# Side-chain changes in a minibinder against a CENP-V/GFA domain-containing protein

The starting design is a helical, 79-residue minibinder directed at a CENP-V/GFA domain-containing protein from Hyphomonadaceae.

Target: MADSVHGQCLCGSVAFELSNKIQHVDACHCKMCQHWAGGAFIGVSATDADITFKADSTLTWYNSSAWARRGFCSKCGSSLFYKLINKTDYWAISSGALTLPEGIEMEKEIFVDEKPGYYAFAGDHPRLTREETMAMIKASVEGQS

Starting design: GHGHLTEEEKEQAKEYMELIQEAEKKIDKYQKKIEEGEEDSEENKKLKKKLRKVKKAMGLIRGFDPDLLKRYKELLKNQ

Predicted starting complex, target first:
């Protein structure tokens, strides 16, 4: 029955729907995500086909690297999106911007060796260091069967 | 020295660039095969799965230091 999920920035000037089935979130503790989000960036994965904008007049992009940009609302400042800008059609969408159903669980934490010591997340999900995260990416790209 | 990449940082930046390039090649390859094949075939369903896995895995790259990659690209221009 959860065919789509509503998302918006704090003020509502950026509003969208996600059509993919959402069961999990992940948390990135890398230093860039901490700098941008004030802590872990906890997000939902999506592709271009999954997201439909209802309103985007204040949606603003910062090109954070040669391969990625970060989207935010220029009116209220909400950090909303991490998006790969190459042919890798990938979005990470702030879980805090979404009206999520109950039962959503943490799938994994990444870059945990960059996490500051003053917080920790509960749960028994995988916690991957930078090296382990890279190994997972490589397995999916270079050695995927 | 300040502003200089260590040998480890140079190797990491090269590794990241190569991984991005390899992923783009695979995405192009899978997209071409999907376009050439029957939309609902079992082969196209498998290709679409592989495509989604590569894209999702590349999303984990968000933990890379963007300044490191930028500096490595600048270093390569001066060779």
């Amino acid at each position: 029955m959860a065919d789509s999920v509503h998302g918006q920035c704090l003020c509502g000037s950026v509003a969208f729907e996600l059509s993919n089935k959402i069961q999990h979130v992940d948390a990135c503790h890398c230093k860039m995500c901490q700098h941008w989000a004030g802590g872990a960036f906890i997000g939902v994965s999506a592709t271009d086909a999954d997201i439909t904008f209802k309103a985007d007049s204040t949606l603003t992009w910062y090109n954070s690297s040669a391969w990625a940009r970060r989207g935010f609302c220029s009116k209220c400042g909400s950090s909303l999106f991490y998006k790969l800008i190459n042919k890798t059609d990938y979005w990470a969408i702030s879980s805090g911007a979404l009206t999520l159903p109950e039962g959503i669980e943490m799938e994994k934490e990444i870059f945990v060796d960059e996490k500051p010591g003053y917080y920790a997340f509960a749960g028994d999900h995988p916690r991957l260091t930078r090296e382990e995260t890279m190994a997972m990416i490589k397995a999916s790209v270079e050695g995927q069967s | 020295g300040h502003g200089h990449l260590t040998e480890e940082e140079k190797e990491q930046a090269k590794e990241y660039m190569e991984l991005i390039q390899e992923a783009e090649k695979k995405i192009d390859k899978y997209q071409k095969k999907i376009e050439e094949g029957e939309e609902d075939s079992e082969e196209n369903k498998k290709l679409k799965k592989k495509l989604r896995k590569v894209k999702k895995a590349m999303g984990l790259i968000r933990g890379f230091d963007p300044d490191l990659l930028k500096r490595y690209k600048e270093l390569l221009k001066n060779q």

Binder helices 1 and 2 lie against the target helix bearing M134, I137 and V141, and also reach target W67 and the N86–D89 loop. Binder helix 3 meets target M32, S64, S65 and W67. All structures and binding outcomes here are computed predictions, with no affinity measurements behind them.

## 1. K26→D

Swapped into the starting design, K26→D leaves predicted binding about the same. In helix 1, lysine touches target V141 and hydrogen-bonds to its backbone. Aspartate bonds to the backbone of target E142 instead, which may offset the nearness of their like charges. The change is not kept.

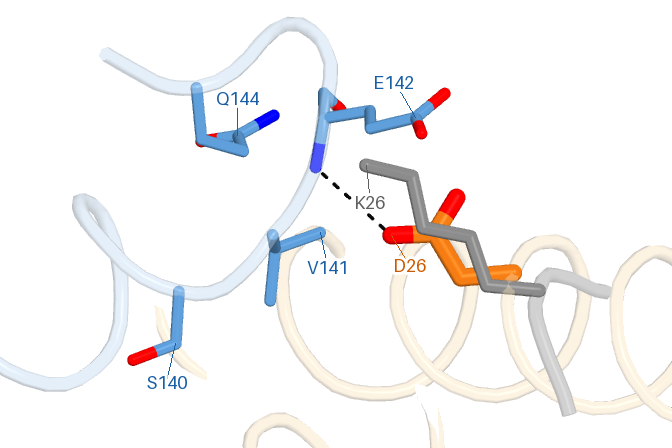
K26→D near target V141 and E142, with the old side chain gray, the new one orange and target residues blue. Here and below, any dashes link polar atoms that lie close in one sampled model; the text follows the consensus of the predictions, so the two can differ.

## 2. A23→P and I61→L

With A23→P and I61→L together, the modelled interaction is disfavoured. Proline still meets target V141 but may strain helix 1. In helix 2, leucine retains target I137 and loses W67. Neither change can be blamed alone, and both are dropped.

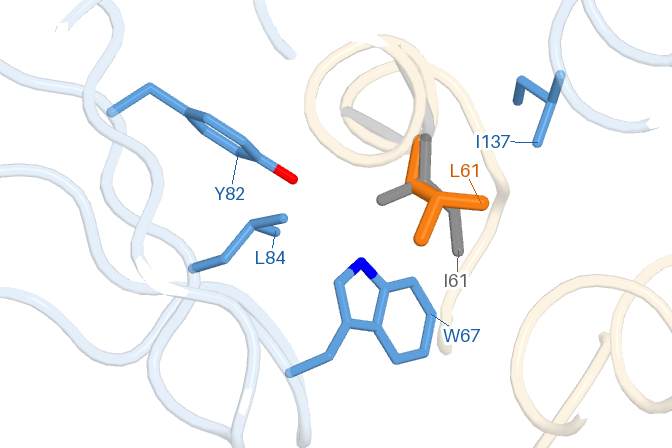
I61→L beside target W67 and I137.

## 3. L69→T

The predicted grip of the L69→T mutant tightens. Both side chains touch target W67 from helix 3, but binder P66 now reaches W67 too, and binder F64 gains target I137. The smaller threonine may let these neighbours settle closer. This becomes the best design so far.

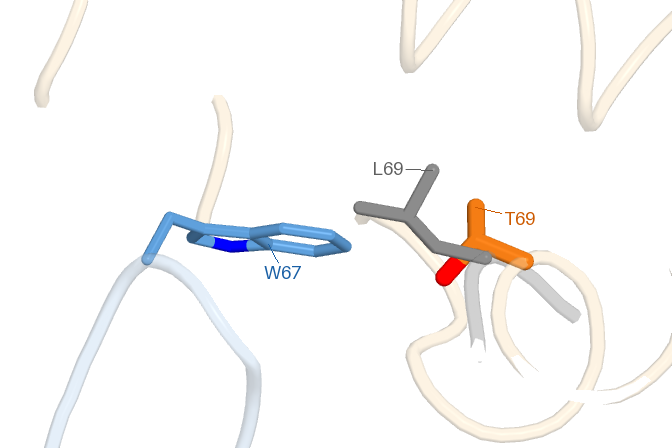
L69→T beside target W67.

## 4. K53→R and I61→M

Together, K53→R and I61→M appear to improve computed binding. Position 53, in helix 2, only grazes target S140 with either residue. Position 61 trades target W67 and L84 for I137, a hydrophobic surface that flexible methionine may fit well. The credit cannot be divided, and both changes are carried forward.

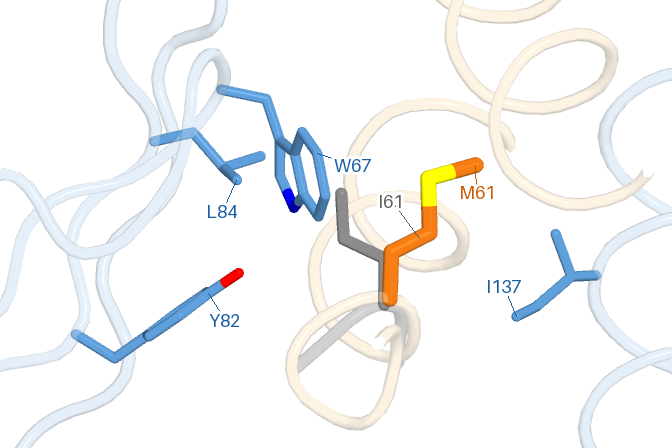
I61→M among target W67, L84 and I137.

## 5. P66→I

Against the best design so far, P66→I is predicted to be worse. Proline touches target M32 and S65, whereas isoleucine keeps only M32. The rigid ring may also help shape the start of helix 3, so proline stays.

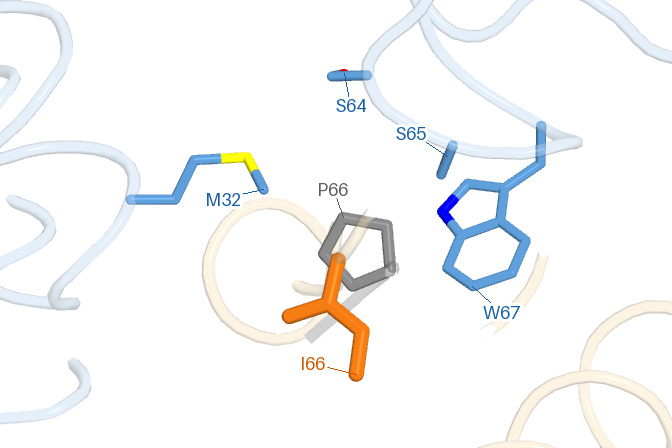
P66→I near target M32 and S65.

## 6. A57→Q

Introduced into the best design so far, A57→Q severely impairs predicted binding. Alanine in helix 2 rests against target I137, while glutamine extends to M136 and S140 instead. A longer, polar side chain probably fits poorly where the helices approach closely. Alanine is retained.

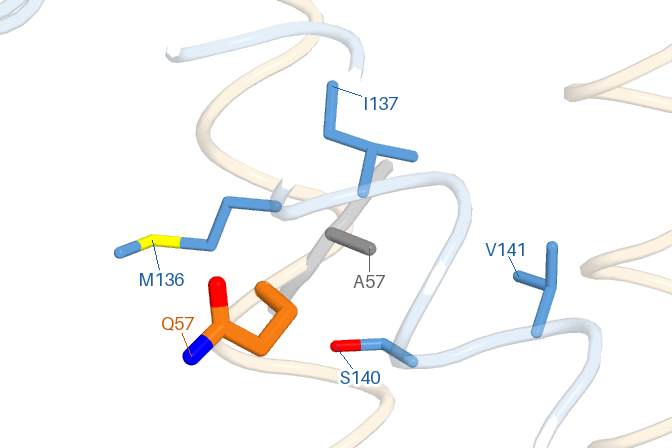
A57→Q near target M136, I137 and S140.

## 7. A23→I

In the A23→I mutant, the modelled interaction is strongly disfavoured. Both residues touch target V141, and binder Q31 loses its hydrogen bond to the target K87 backbone. Branched isoleucine may crowd a space sized for a methyl group, and it is discarded.

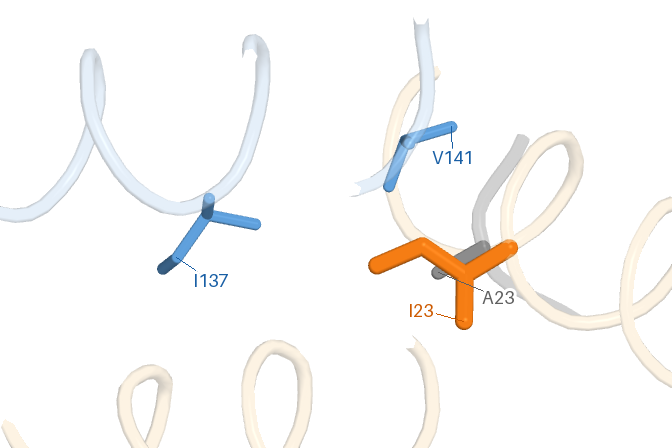
A23→I beside target I137 and V141.

## 8. K55→E

The computed grip of the K55→E mutant tightens. Either side chain reaches from helix 2 to target T88 and D89, while new hydrogen bonds join binder E24 to target N86 and binder R52 to the D89 backbone. Local charge does not explain the gain, since glutamate and aspartate should repel. The change is carried forward.

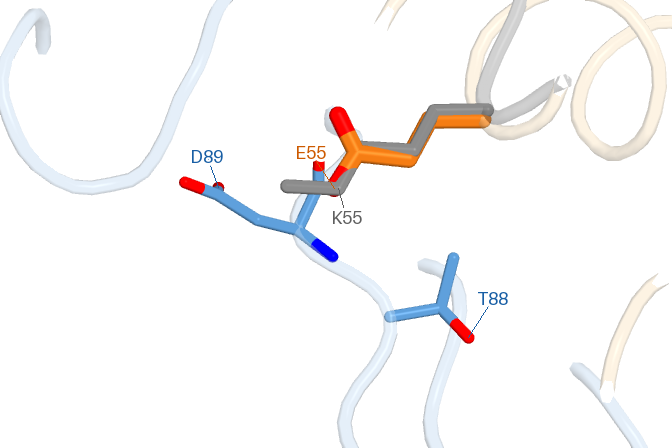
K55→E beside target T88 and D89.

## 9. R62→E

R62→E appears to impair modelled binding greatly. Arginine in helix 2 lies against target C28, C33 and Y82 and hydrogen-bonds to Y90. Glutamate keeps those nonpolar contacts but exchanges the hydrogen bond for a salt bridge with target R70. The site seems to prefer arginine's reach or positive charge, and arginine stays.

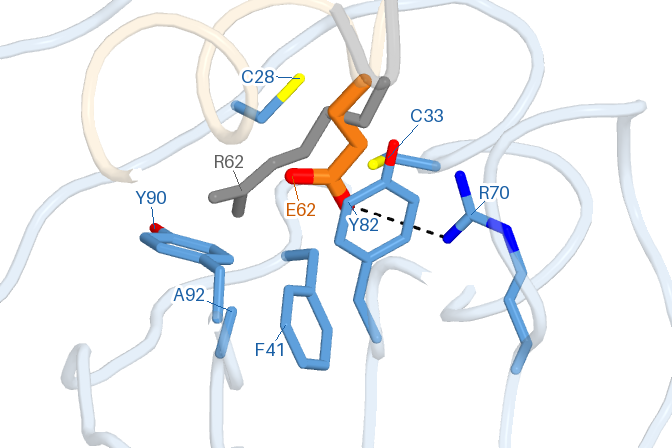
R62→E among target C28, C33, R70, Y82 and Y90.

## 10. M58→E

Compared with the best design so far, M58→E is predicted to be far worse. Methionine in helix 2 lightly brushes target W67, L84 and T88. Glutamate hydrogen-bonds to N86 and T88, but the binder shifts and its E15 loses target M134 and K138. A charge in these partly hydrophobic surroundings probably costs more than the new bonds return. Methionine is kept.

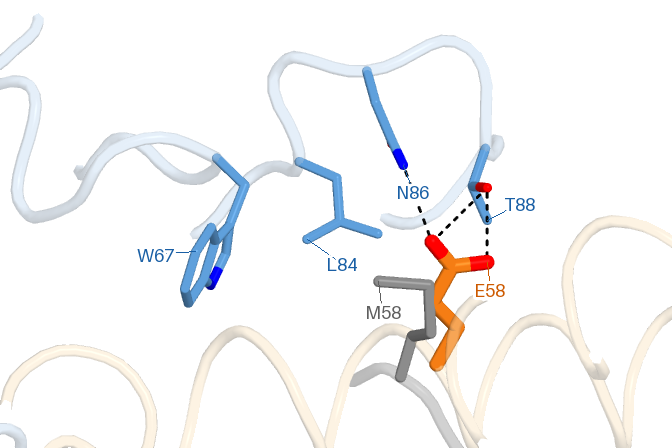
M58→E near target W67, L84, N86 and T88.

## 11. I20→L

Swapped in, I20→L has little effect on predicted binding. Both isomers in helix 1 touch target W67, suggesting that its ring accepts either aliphatic shape. Isoleucine remains.

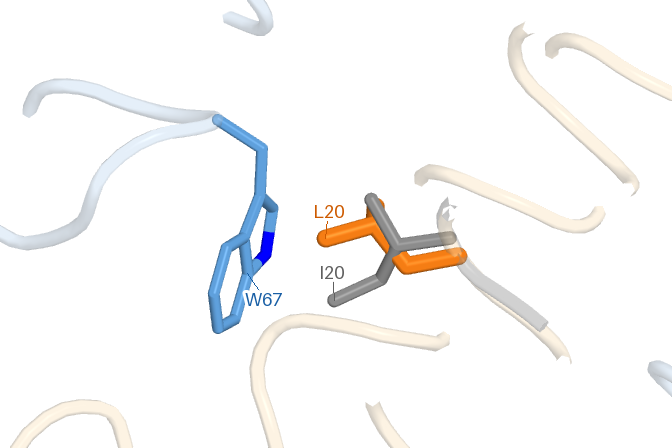
I20→L beside target W67.

## 12. E24→L

With E24→L, the computed interaction is essentially unaffected. Glutamate in helix 1 hydrogen-bonds to target N86, whereas leucine only skims N86 and T88. That bond seems dispensable, though the change is not adopted.

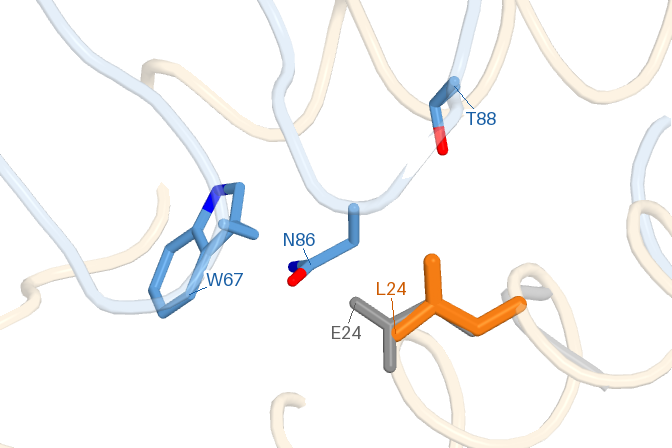
E24→L near target N86 and T88.

## 13. K29→E

The predicted grip of the K29→E mutant neither tightens nor loosens appreciably. Lysine in helix 1 grazes target S145, and glutamate makes no lasting contact. The position is probably too peripheral for its charge to matter, and lysine stays.

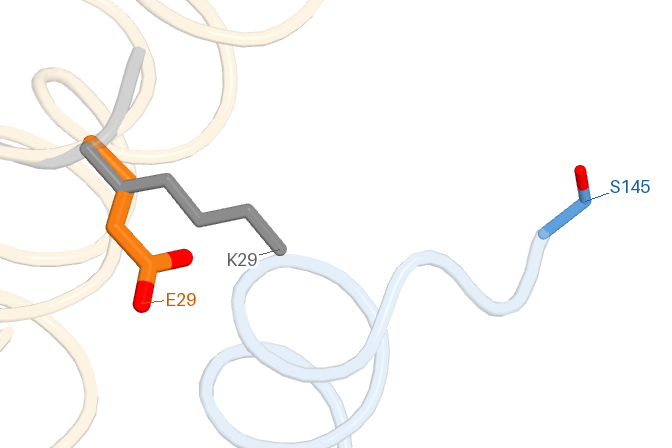
K29→E near target S145.

## 14. R52→G

R52→G appears to have little effect on modelled binding. Glycine in helix 2 gives up arginine's hydrogen bond to the target D89 backbone, but binder E55 now bonds to that backbone, perhaps compensating. The change is set aside.

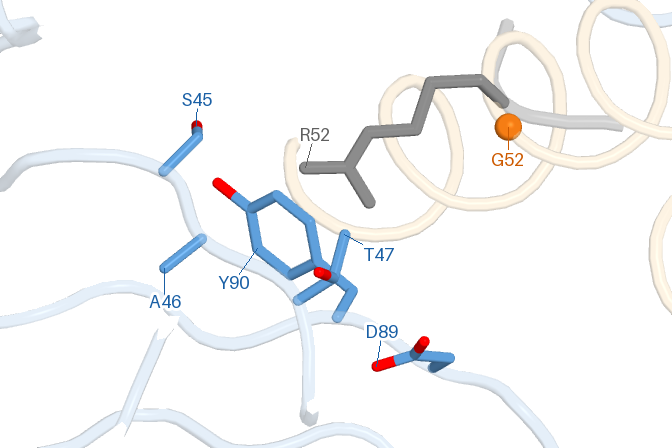
R52→G near target D89.

## 15. E55→Q

Relative to the best design so far, E55→Q is predicted to be about equivalent. Glutamine keeps the contact with target D89 and loses T88. Negative charge therefore seems unnecessary here, and the earlier gain may have come from removing lysine. Glutamate remains.

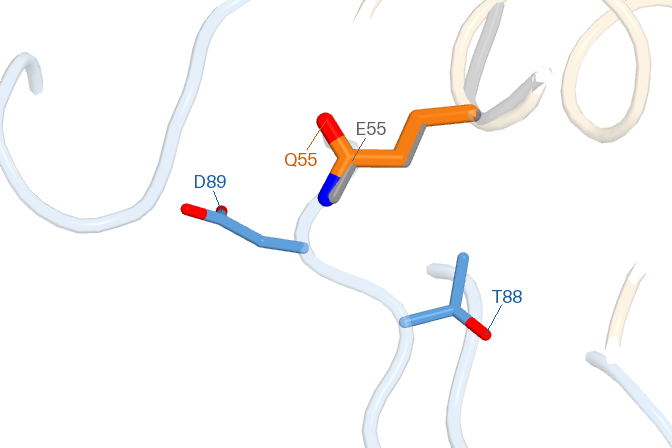
E55→Q beside target T88 and D89.

## 16. Q12→F

Placed in the best design so far, Q12→F impairs predicted binding. Glutamine in helix 1 hydrogen-bonds to target R130, while phenylalanine only lies against it. A polar partner seems to suit this arginine better, so glutamine is retained.

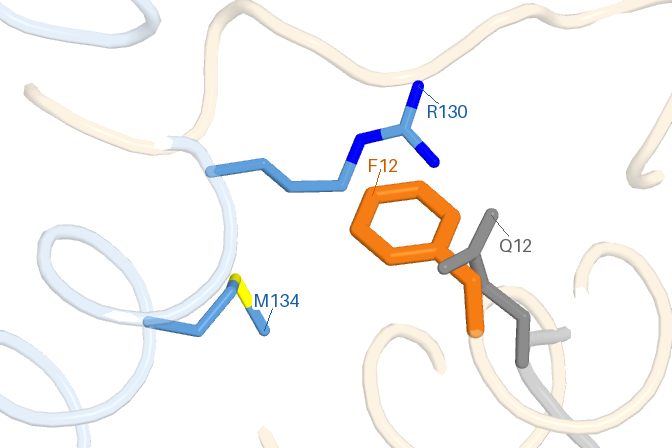
Q12→F beside target R130.

## The final design

The best design overall is mutant 8, which carries K53→R, K55→E, I61→M and L69→T. It is predicted to bind far better than the starting design, with a confidently modelled interface.

Final design: GHGHLTEEEKEQAKEYMELIQEAEKKIDKYQKKIEEGEEDSEENKKLKKKLRRVEKAMGLMRGFDPDLTKRYKELLKNQ

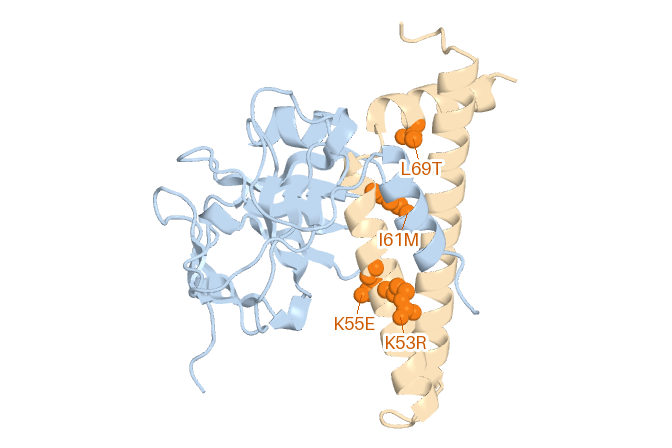
The final complex, with the target pale blue, the binder pale orange and side chains that differ from the start as orange spheres.

## What this target wants from a binder

The predictions favour a close hydrophobic fit along target M134, I137 and V141, supplied by binder Y16, L19, A23, A57, L60, M61 and F64. The small alanines at 23 and 57 matter particularly, since isoleucine and glutamine, respectively, are strongly disfavoured there. Target W67 is covered by binder F64 and by either isoleucine or leucine at 20.

Elsewhere on the binder, the predictions favour arginine at 62, proline at 66, threonine over leucine at 69, and a hydrogen-bonding residue at 12 facing target R130. Position 55 does better with glutamate than lysine and accepts glutamine equally. R53 and M61 are supported only as a pair, while positions 24, 26, 29 and 52 tolerate the changes tried.

Besides bulk at 23 and 57, the main thing to avoid is glutamate at 58 or 62, where predicted binding falls sharply despite new hydrogen bonds or a salt bridge.